The target was a PqqD family protein from Microbacterium, or possibly one domain of it. The site considered here comprised a stretch of β-strand, a nearby helix and the loop leading into that helix.

Target sequence: MSSRYAIAPEVAWVDGTDGGRAQSIAYIARLDTAQLFELKDAAWLIWVLLDEGIDTADALRTEVDTLDAVVDFGPDGIEGFLSALEQTGLLVAA

The binder was a nanobody of 118 residues, which began as: QVQLVETGGGLVQPGGSLKLSCAASGSDIRSYTMGWYRQAPGKQRELVATMYYDIILDSEDSVKGRFTISRDNAKNTVYLQMNSLKPEDTAVYYCNARLIRDPGLEYWGQGTQVTVSS

The two are predicted to dock like this:
Amino acid sequence: MSSRYAIAPEVAWVDGTDGGRAQSIAYIARLDTAQLFELKDAAWLIWVLLDEGIDTADALRTEVDTLDAVVDFGPDGIEGFLSALEQTGLLVAA
Amino acid sequence: QVQLVETGGGLVQPGGSLKLSCAASGSDIRSYTMGWYRQAPGKQRELVATMYYDIILDSEDSVKGRFTISRDNAKNTVYLQMNSLKPEDTAVYYCNARLIRDPGLEYWGQGTQVTVSS
């Protein structure tokens, strides 16, 4: 059973692909702490899918497979990456 | 049990550079969120940068282009490249490891002093 995650309510972000740019980067800010983050490539893809409402590791993995994308988040996989984002305050358990 | 040993601190003039190292033993750092924190005298410890696997997760000075976290998996070591140093960067710098699947398992090094002074 996979945990559900939501983007934290104090987070704002912009997609680096907006406006015709070919850069897979999410520019993210925690508005409560003024901390800034950049998520690139595979991390950007997962973030965009989270924003679209795909909110569990299993659902994300399925969508990545559907998109024929290749992601590598080390031995702890997508679950590890989601936990890391929660630890930084970008995600909360839903 | 994970042991973390920081090296590379020292005295440097404003505008200078230092590269900190954090050598880990006892476990593979790929299973940890690795981070650098700093604490100036009389202030709370603050996050400088974190990294999970090859992904940089925190961005204060690293987003601003002065400090960059990196790692060498073969040496089980995490680095902090510190450029354009300012007196305000004077602090004890600590390496941190938090196990990704059990965040209550957290380890700290003893710290390395960085002093930026003319």
């Amino acid at each position: 059973m996979s945990s559900r995650y939501a983007i934290a309510p104090e987070v704002a972000w912009v997609d680096g692909t907006d406006g015709g740019r070919a850069q897979s980067i999410a520019y993210i800010a925690r508005l409560d702490t003024a901390q800034l983050f950049e998520l690139k490539d595979a991390a950007w893809l997962i973030w965009v899918l989270l924003d679209e409402g795909i909110d569990t590791a299993d659902a994300l993995r399925t969508e990545v497979d559907t998109l024929d994308a290749v992601v590598d988040f080390g031995p702890d996989g997508i679950e590890g990456f989601l936990s890391a984002l929660e630890q930084t305050g970008l995600l909360v358990a839903a | 049990q994970v042991q973390l040993v920081e090296t590379g601190g020292g005295l440097v003039q404003p505008g200078g550079s230092l590269k900190l190292s954090c050598a880990a033993s006892g476990s593979d750092i790929r299973s940890y969120t690795m981070g650098w924190y700093r604490q100036a005298p009389g202030k709370q410890r603050e996050l400088v940068a974190t990294m999970y696997y090859d992904i940089i997760l925190d961005s204060e000075d690293s987003v601003k282009g002065r400090f960059t976290i990196s790692r060498d998996n073969a040496k089980n070591t995490v680095y902090l490249q510190m450029n354009s140093l300012k007196p305000e960067d004077t602090a004890v710098y600590y390496c941190n490891a938090r196990l990704i699947r059990d965040p209550g398992l957290e380890y700290w090094g003893q710290g390395t002093q960085v002093t930026v002074s003319s």

Residues are numbered sequentially along each chain, not by an antibody convention. All structures and outcomes below were computed, and none was measured.

The starting nanobody, which served as the first working design, could not be placed reliably on the target, so its residues had no assignable contacts. The first variant combined S31I in CDR1, L57Y in CDR2, and I100V and R101V in CDR3. It was a poorer predicted binder and was discarded. Its placement was also uncertain, leaving no contacts to explain the result.

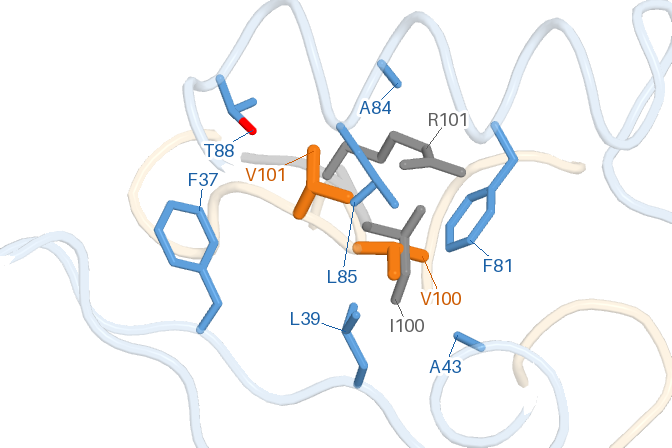
R101V and I100V near target F37, L39, F81 and L85, with the old binder laid onto the new pose; old side chains are gray, new ones orange and target residues blue. Dashes in these pictures mark polar contacts in a single prediction; the text counts only contacts that most of the models share.

The next variant, R101E, reversed a charge in CDR3 of the starting design. This mutation was predicted to diminish binding. No dependable pose emerged, although an added carboxylate might be unwelcome on so acidic a target.

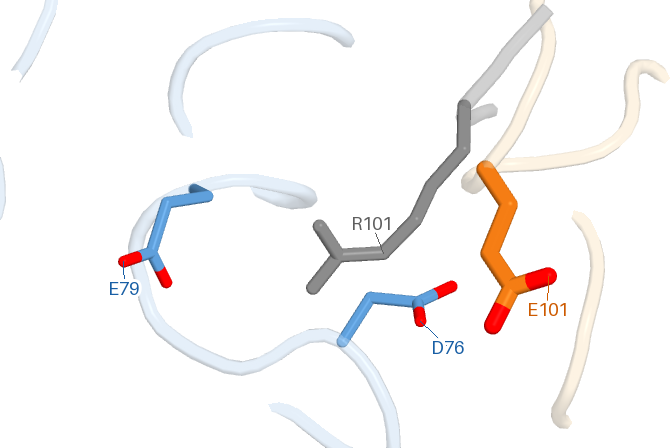
R101E with target D76 and E79.

An aromatic replacement at the same position, R101F, was paired with S59Q in CDR2. The pair made a poorer predicted binder, again without a settled pose. Every variant so far had lost R101, which suggested that the arginine was useful.

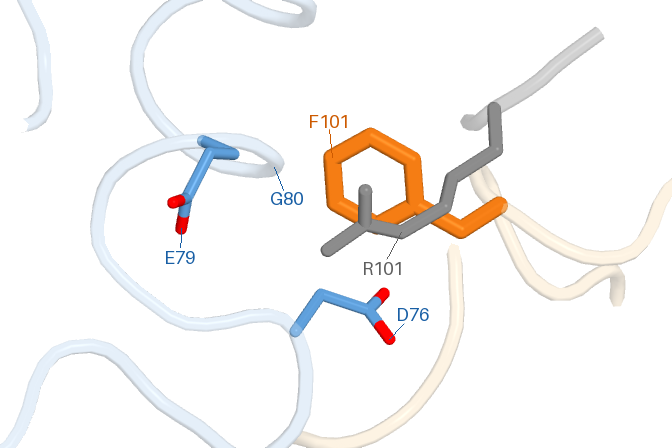
R101F with target D76, E79 and G80.

D58Y in CDR2 was then combined with I100V, still on the starting sequence. Together they were predicted to boost binding greatly, and this variant became the working design. A credible pose now appeared. Y58 lay against Q35 and F37 of the target strand, while V100 rested on target D76 and G80 and made a backbone hydrogen bond to target S83. Exchanging a carboxylate for an aromatic ring plausibly suited the surface around target F37, but neither mutation was tested alone.

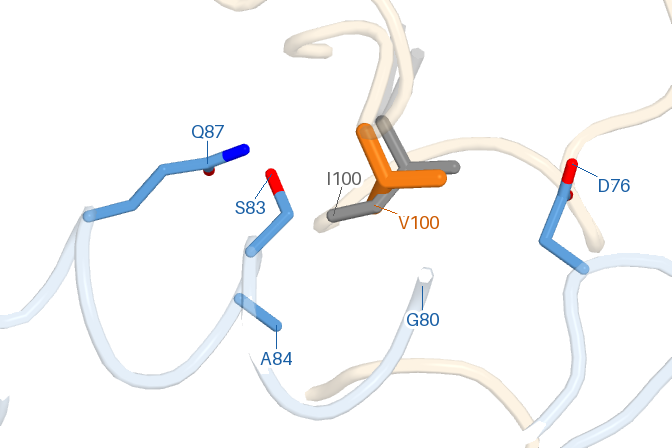
I100V with target D76, G80, S83, A84 and Q87.

The following variant carried R30A, Y52G, I56V and R98I. In the working design, R30 touched target P75, I56 grazed target E38, and R98 leaned on target Q87. Y52 was more deeply engaged, packing against target F73, G80, F81 and A84 and hydrogen bonding to the F73 backbone. The variant was a far poorer predicted binder and had no reliable pose. Removing the tyrosine ring probably left a gap at the helix, though the other mutations may have contributed.

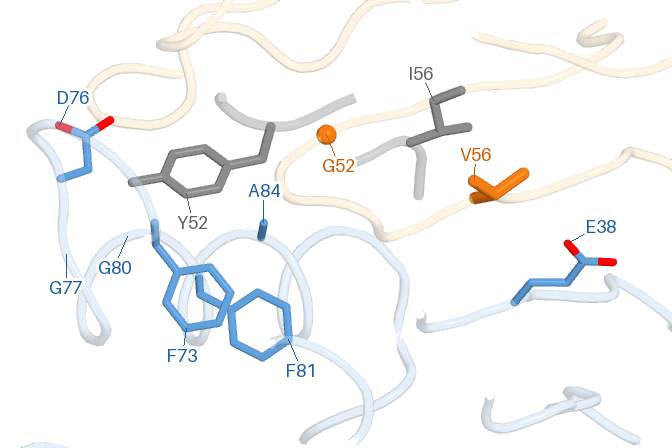
Y52G and I56V with target E38, F73, G80, F81 and A84.

Another combination was Y53R, I56R, R98F and R101Y. Y53 had lain along the target loop from D72 to P75, hydrogen bonding to D72, and R101 had formed a salt bridge with target D76. I56 and R98 sat beside target E38 and Q87, as before. These mutations were predicted to diminish binding sharply. The nanobody could no longer be placed with confidence, perhaps because it had lost its polar links to the acidic loop.

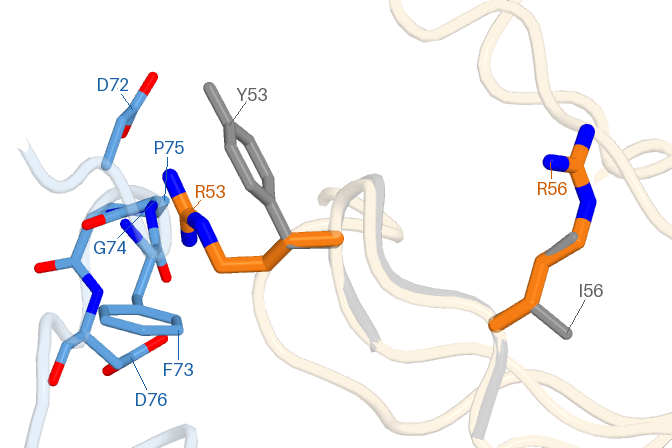
Y53R and I56R beside target D72 to D76, with the variant laid onto the earlier design's pose.

V100Q altered only the valine that sat against target D76 and G80. The result was a much poorer predicted binder, with no trustworthy pose. Glycine leaves a shallow patch on a helix that a compact nonpolar group can cover closely, and the longer, polar glutamine probably fitted badly there.

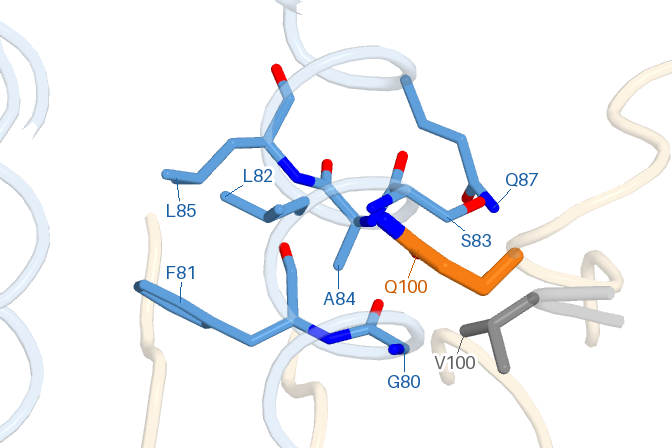
V100Q beside target G80, S83, A84 and Q87, with the variant laid onto the earlier design's pose.

S31H and Y58V replaced a serine that hydrogen bonded to target D76 and the tyrosine that covered target Q35 and F37. Predicted binding was essentially unchanged, so neither was kept. H31 preserved the hydrogen bond and also reached target P75. The pose shifted, pairing the backbones of binder V58 and D54 with those of target L36 and K40, respectively, and bringing Y53 onto target F81. Meanwhile Y52 left target F73, and binder T33 lost a hydrogen bond to target Q87. The gains apparently balanced the losses, and a ring at position 58 was dispensable in this setting.

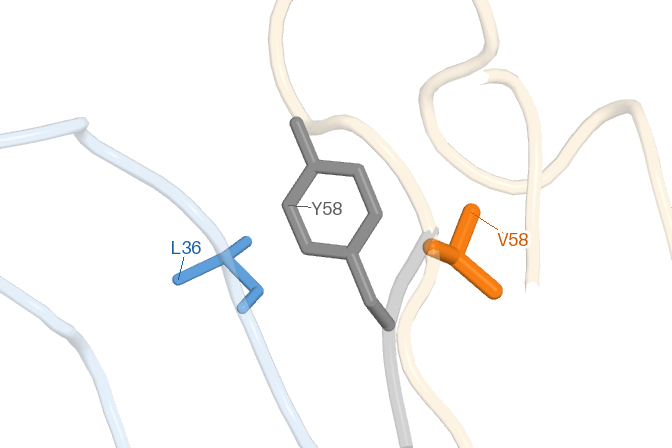
Y58V with target L36, the old binder laid onto the new pose.

Next came Y52Q, I56M, Y58R and P103V. Y52 had bridged the target's loop and helix, I56 and Y58 had faced its strand, and P103 had touched target Q87. The set was predicted to diminish binding severely, and no clear pose remained. Trading aromatic rings for flexible polar chains may have cost too much packing, but the damage could not be assigned to one mutation.

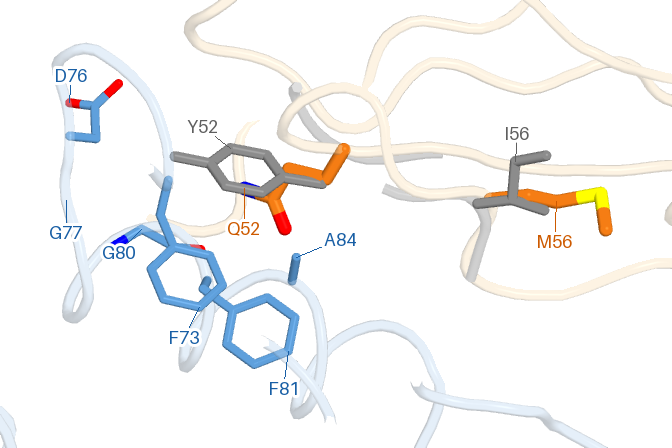
Y52Q and I56M near target F73, G80, F81 and A84, with the variant laid onto the earlier design's pose.

R30T, Y52F, Y53I and R98P changed the arginines that touched target P75 and Q87, along with the tyrosines that hydrogen bonded to the target loop. This was a far poorer predicted binder whose position on the target was unresolved. Neither phenylalanine nor isoleucine offers a hydroxyl, and proline could have distorted the base of CDR3, so several explanations remained open.

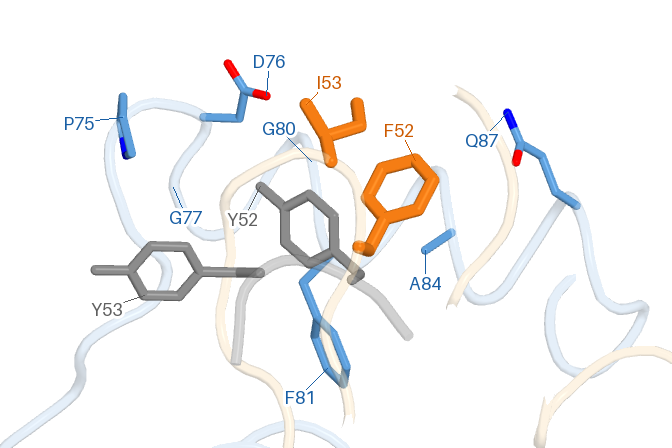
Y52F and Y53I with target P75, D76, G80, F81 and A84.

R30S, on its own, shortened the CDR1 side chain that met target P75. Predicted binding stayed about level, and the working design was retained. Serine still touched the proline, suggesting that this contact needed neither the length nor the charge of arginine.

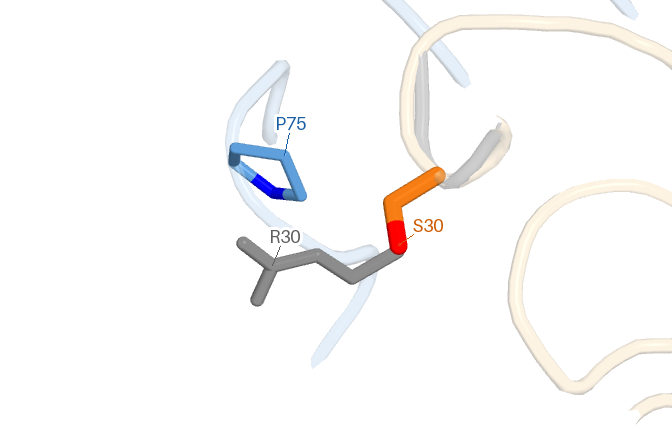
R30S with target P75.

L57N put a polar amide in place of a CDR2 leucine that rested on A84 and T88 of the target helix. It was predicted to boost binding and entered the working design. In a shifted pose, N57 faced the strand, hydrogen bonding to target Q35 and packing against F37. The binder's D54 paired its backbone with that of target K40, Y53 met target F81, and framework L47 reached target Q35. In exchange, R30 and Y52 gave up target P75 and F73. Asparagine seemed to favor an alignment of CDR2 along the strand that was worth more than the lost contacts.

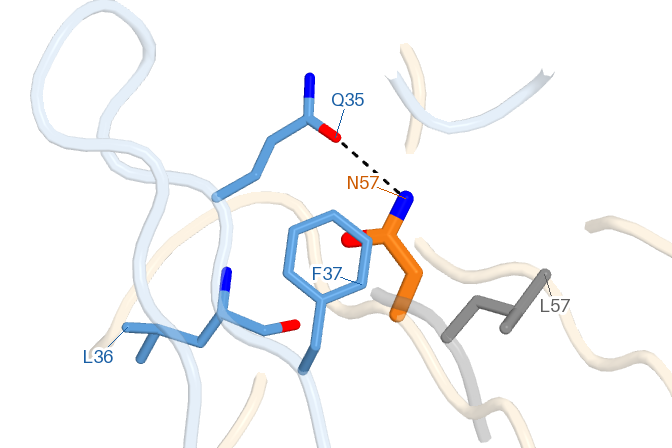
L57N with target Q35, L36 and F37, the old binder laid onto the new pose.

D54G removed a side chain with mixed interactions: the aspartate packed against target K40 and hydrogen bonded to the backbone of target A42, but lay near the like charge of target D41. The mutation made little difference to predicted binding and was not adopted. G54 kept the backbone bond to target K40. R30 regained target P75 and I56 met target K40, while the L47 contact and N57 hydrogen bond with target Q35 disappeared. Relief of repulsion may have offset what was lost.

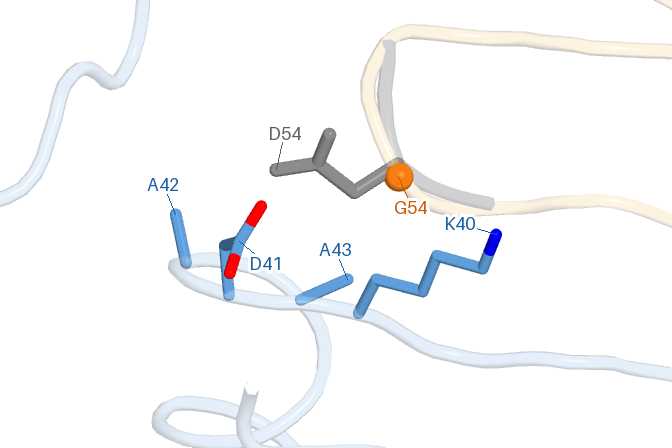
D54G with target K40, D41, A42 and A43.

D54G was then paired with R101G. In the working design, R101 lay against target D76 and hydrogen bonded to its backbone. The variant was a much poorer predicted binder. G54 again held the backbone of target K40, but G101 only brushed target S83 and Q87, and framework D61 lost its contact with target L36. Because D54G alone had been neutral, R101G was the likely cause, perhaps through a weaker hold on the loop and a more flexible CDR3.

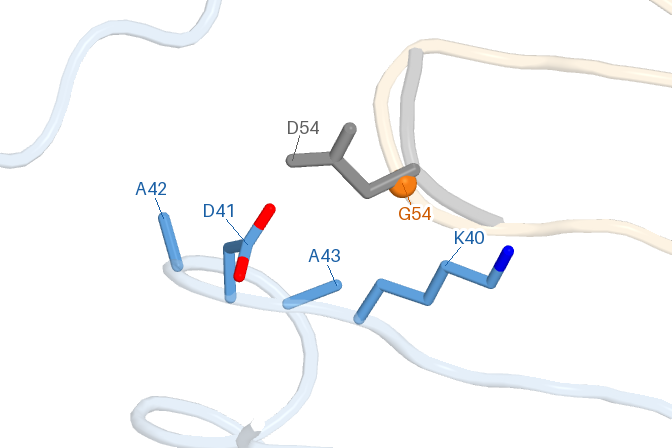
D54G in the paired variant, with target K40 to A43.

Y52F and S59P were both in CDR2, where Y52 packed against target G80, F81 and A84, and S59 skimmed target T33, A34 and Q35. The pair was predicted to diminish binding greatly. F52 kept target F81 and A84 but lost G80, Y53 moved from target F81 toward D72 and P75, and S31 lost its hydrogen bond to target D76. The missing hydroxyl may have changed how the ring sat, or proline may have strained the segment beside the target strand. The contacts did not distinguish these possibilities.

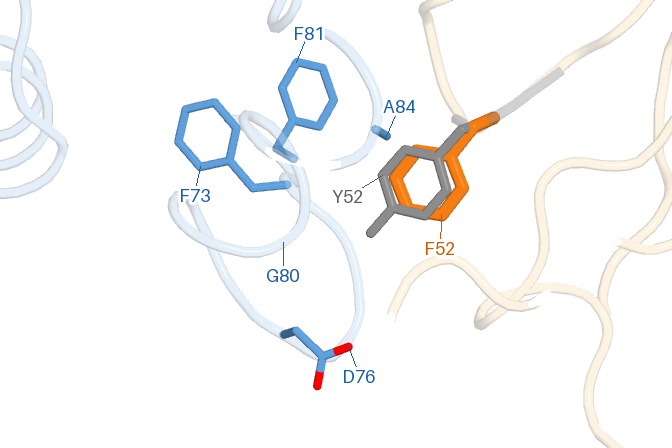
Y52F with target F73, D76, G80, F81 and A84.

A further variant combined S31G, T33L, D54G and L99R. S31 had hydrogen bonded to target D76, and D54 had sat by target K40 and D41. Binder T33 had made only glancing contact with target A84 and Q87, as had L99 with Q87. This variant was a better predicted binder and became the working design. L33 packed against target Q87 and T88, and R99 formed a salt bridge with target D76, which G31 now scarcely reached. G54 retained its backbone pairing and I56 gained target K40, although V100 lost its packing on target S83 and A84. Fuller coverage of the helix end and a complementary charge probably outweighed the losses, but their separate contributions were not established.

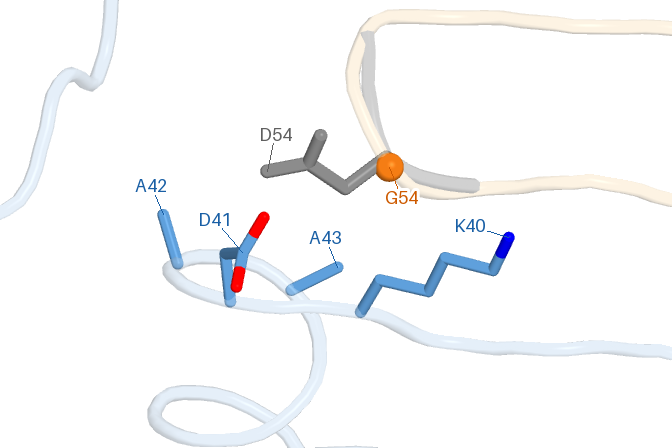
D54G in the four-mutation variant, with target K40, D41, A42 and A43.

This design was the best overall, a far better predicted binder than the start, with a confidently modelled interface. It carried S31G, T33L, D54G, L57N, D58Y, L99R and I100V.

Final sequence: QVQLVETGGGLVQPGGSLKLSCAASGSDIRGYLMGWYRQAPGKQRELVATMYYGIINYSEDSVKGRFTISRDNAKNTVYLQMNSLKPEDTAVYYCNARRVRDPGLEYWGQGTQVTVSS

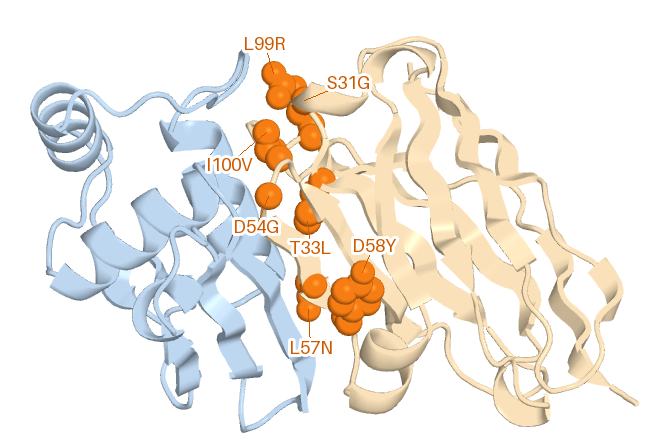
The final complex, with the target pale blue, the binder pale orange and side chains that differ from the start as orange spheres.

Taken together, the predictions favored a binder that engaged the strand, helix and loop at once. Along the strand, they favored backbone pairing of binder positions 54, 56 and 58 with target K40, E38 and L36, supported by a small amide at 57 for target Q35 and a salt bridge from framework K64 to target E38. On the helix, they favored aromatic and nonpolar side chains: Y52, Y53 and I55 around target F81, a compact valine at 100 over target G80, and L33 beside target Q87 and T88, with R98 and P103 also meeting Q87. At the acidic loop, they favored arginines at 99 and 101 facing target D76.

Binder positions 30, 31, 54 and 58 tolerated some change. The predictions argued against glutamine at 100 and against giving up R101. Less directly, since those mutations came in groups, they also argued against replacing Y52 or Y53 and against introducing proline at 59 or 98.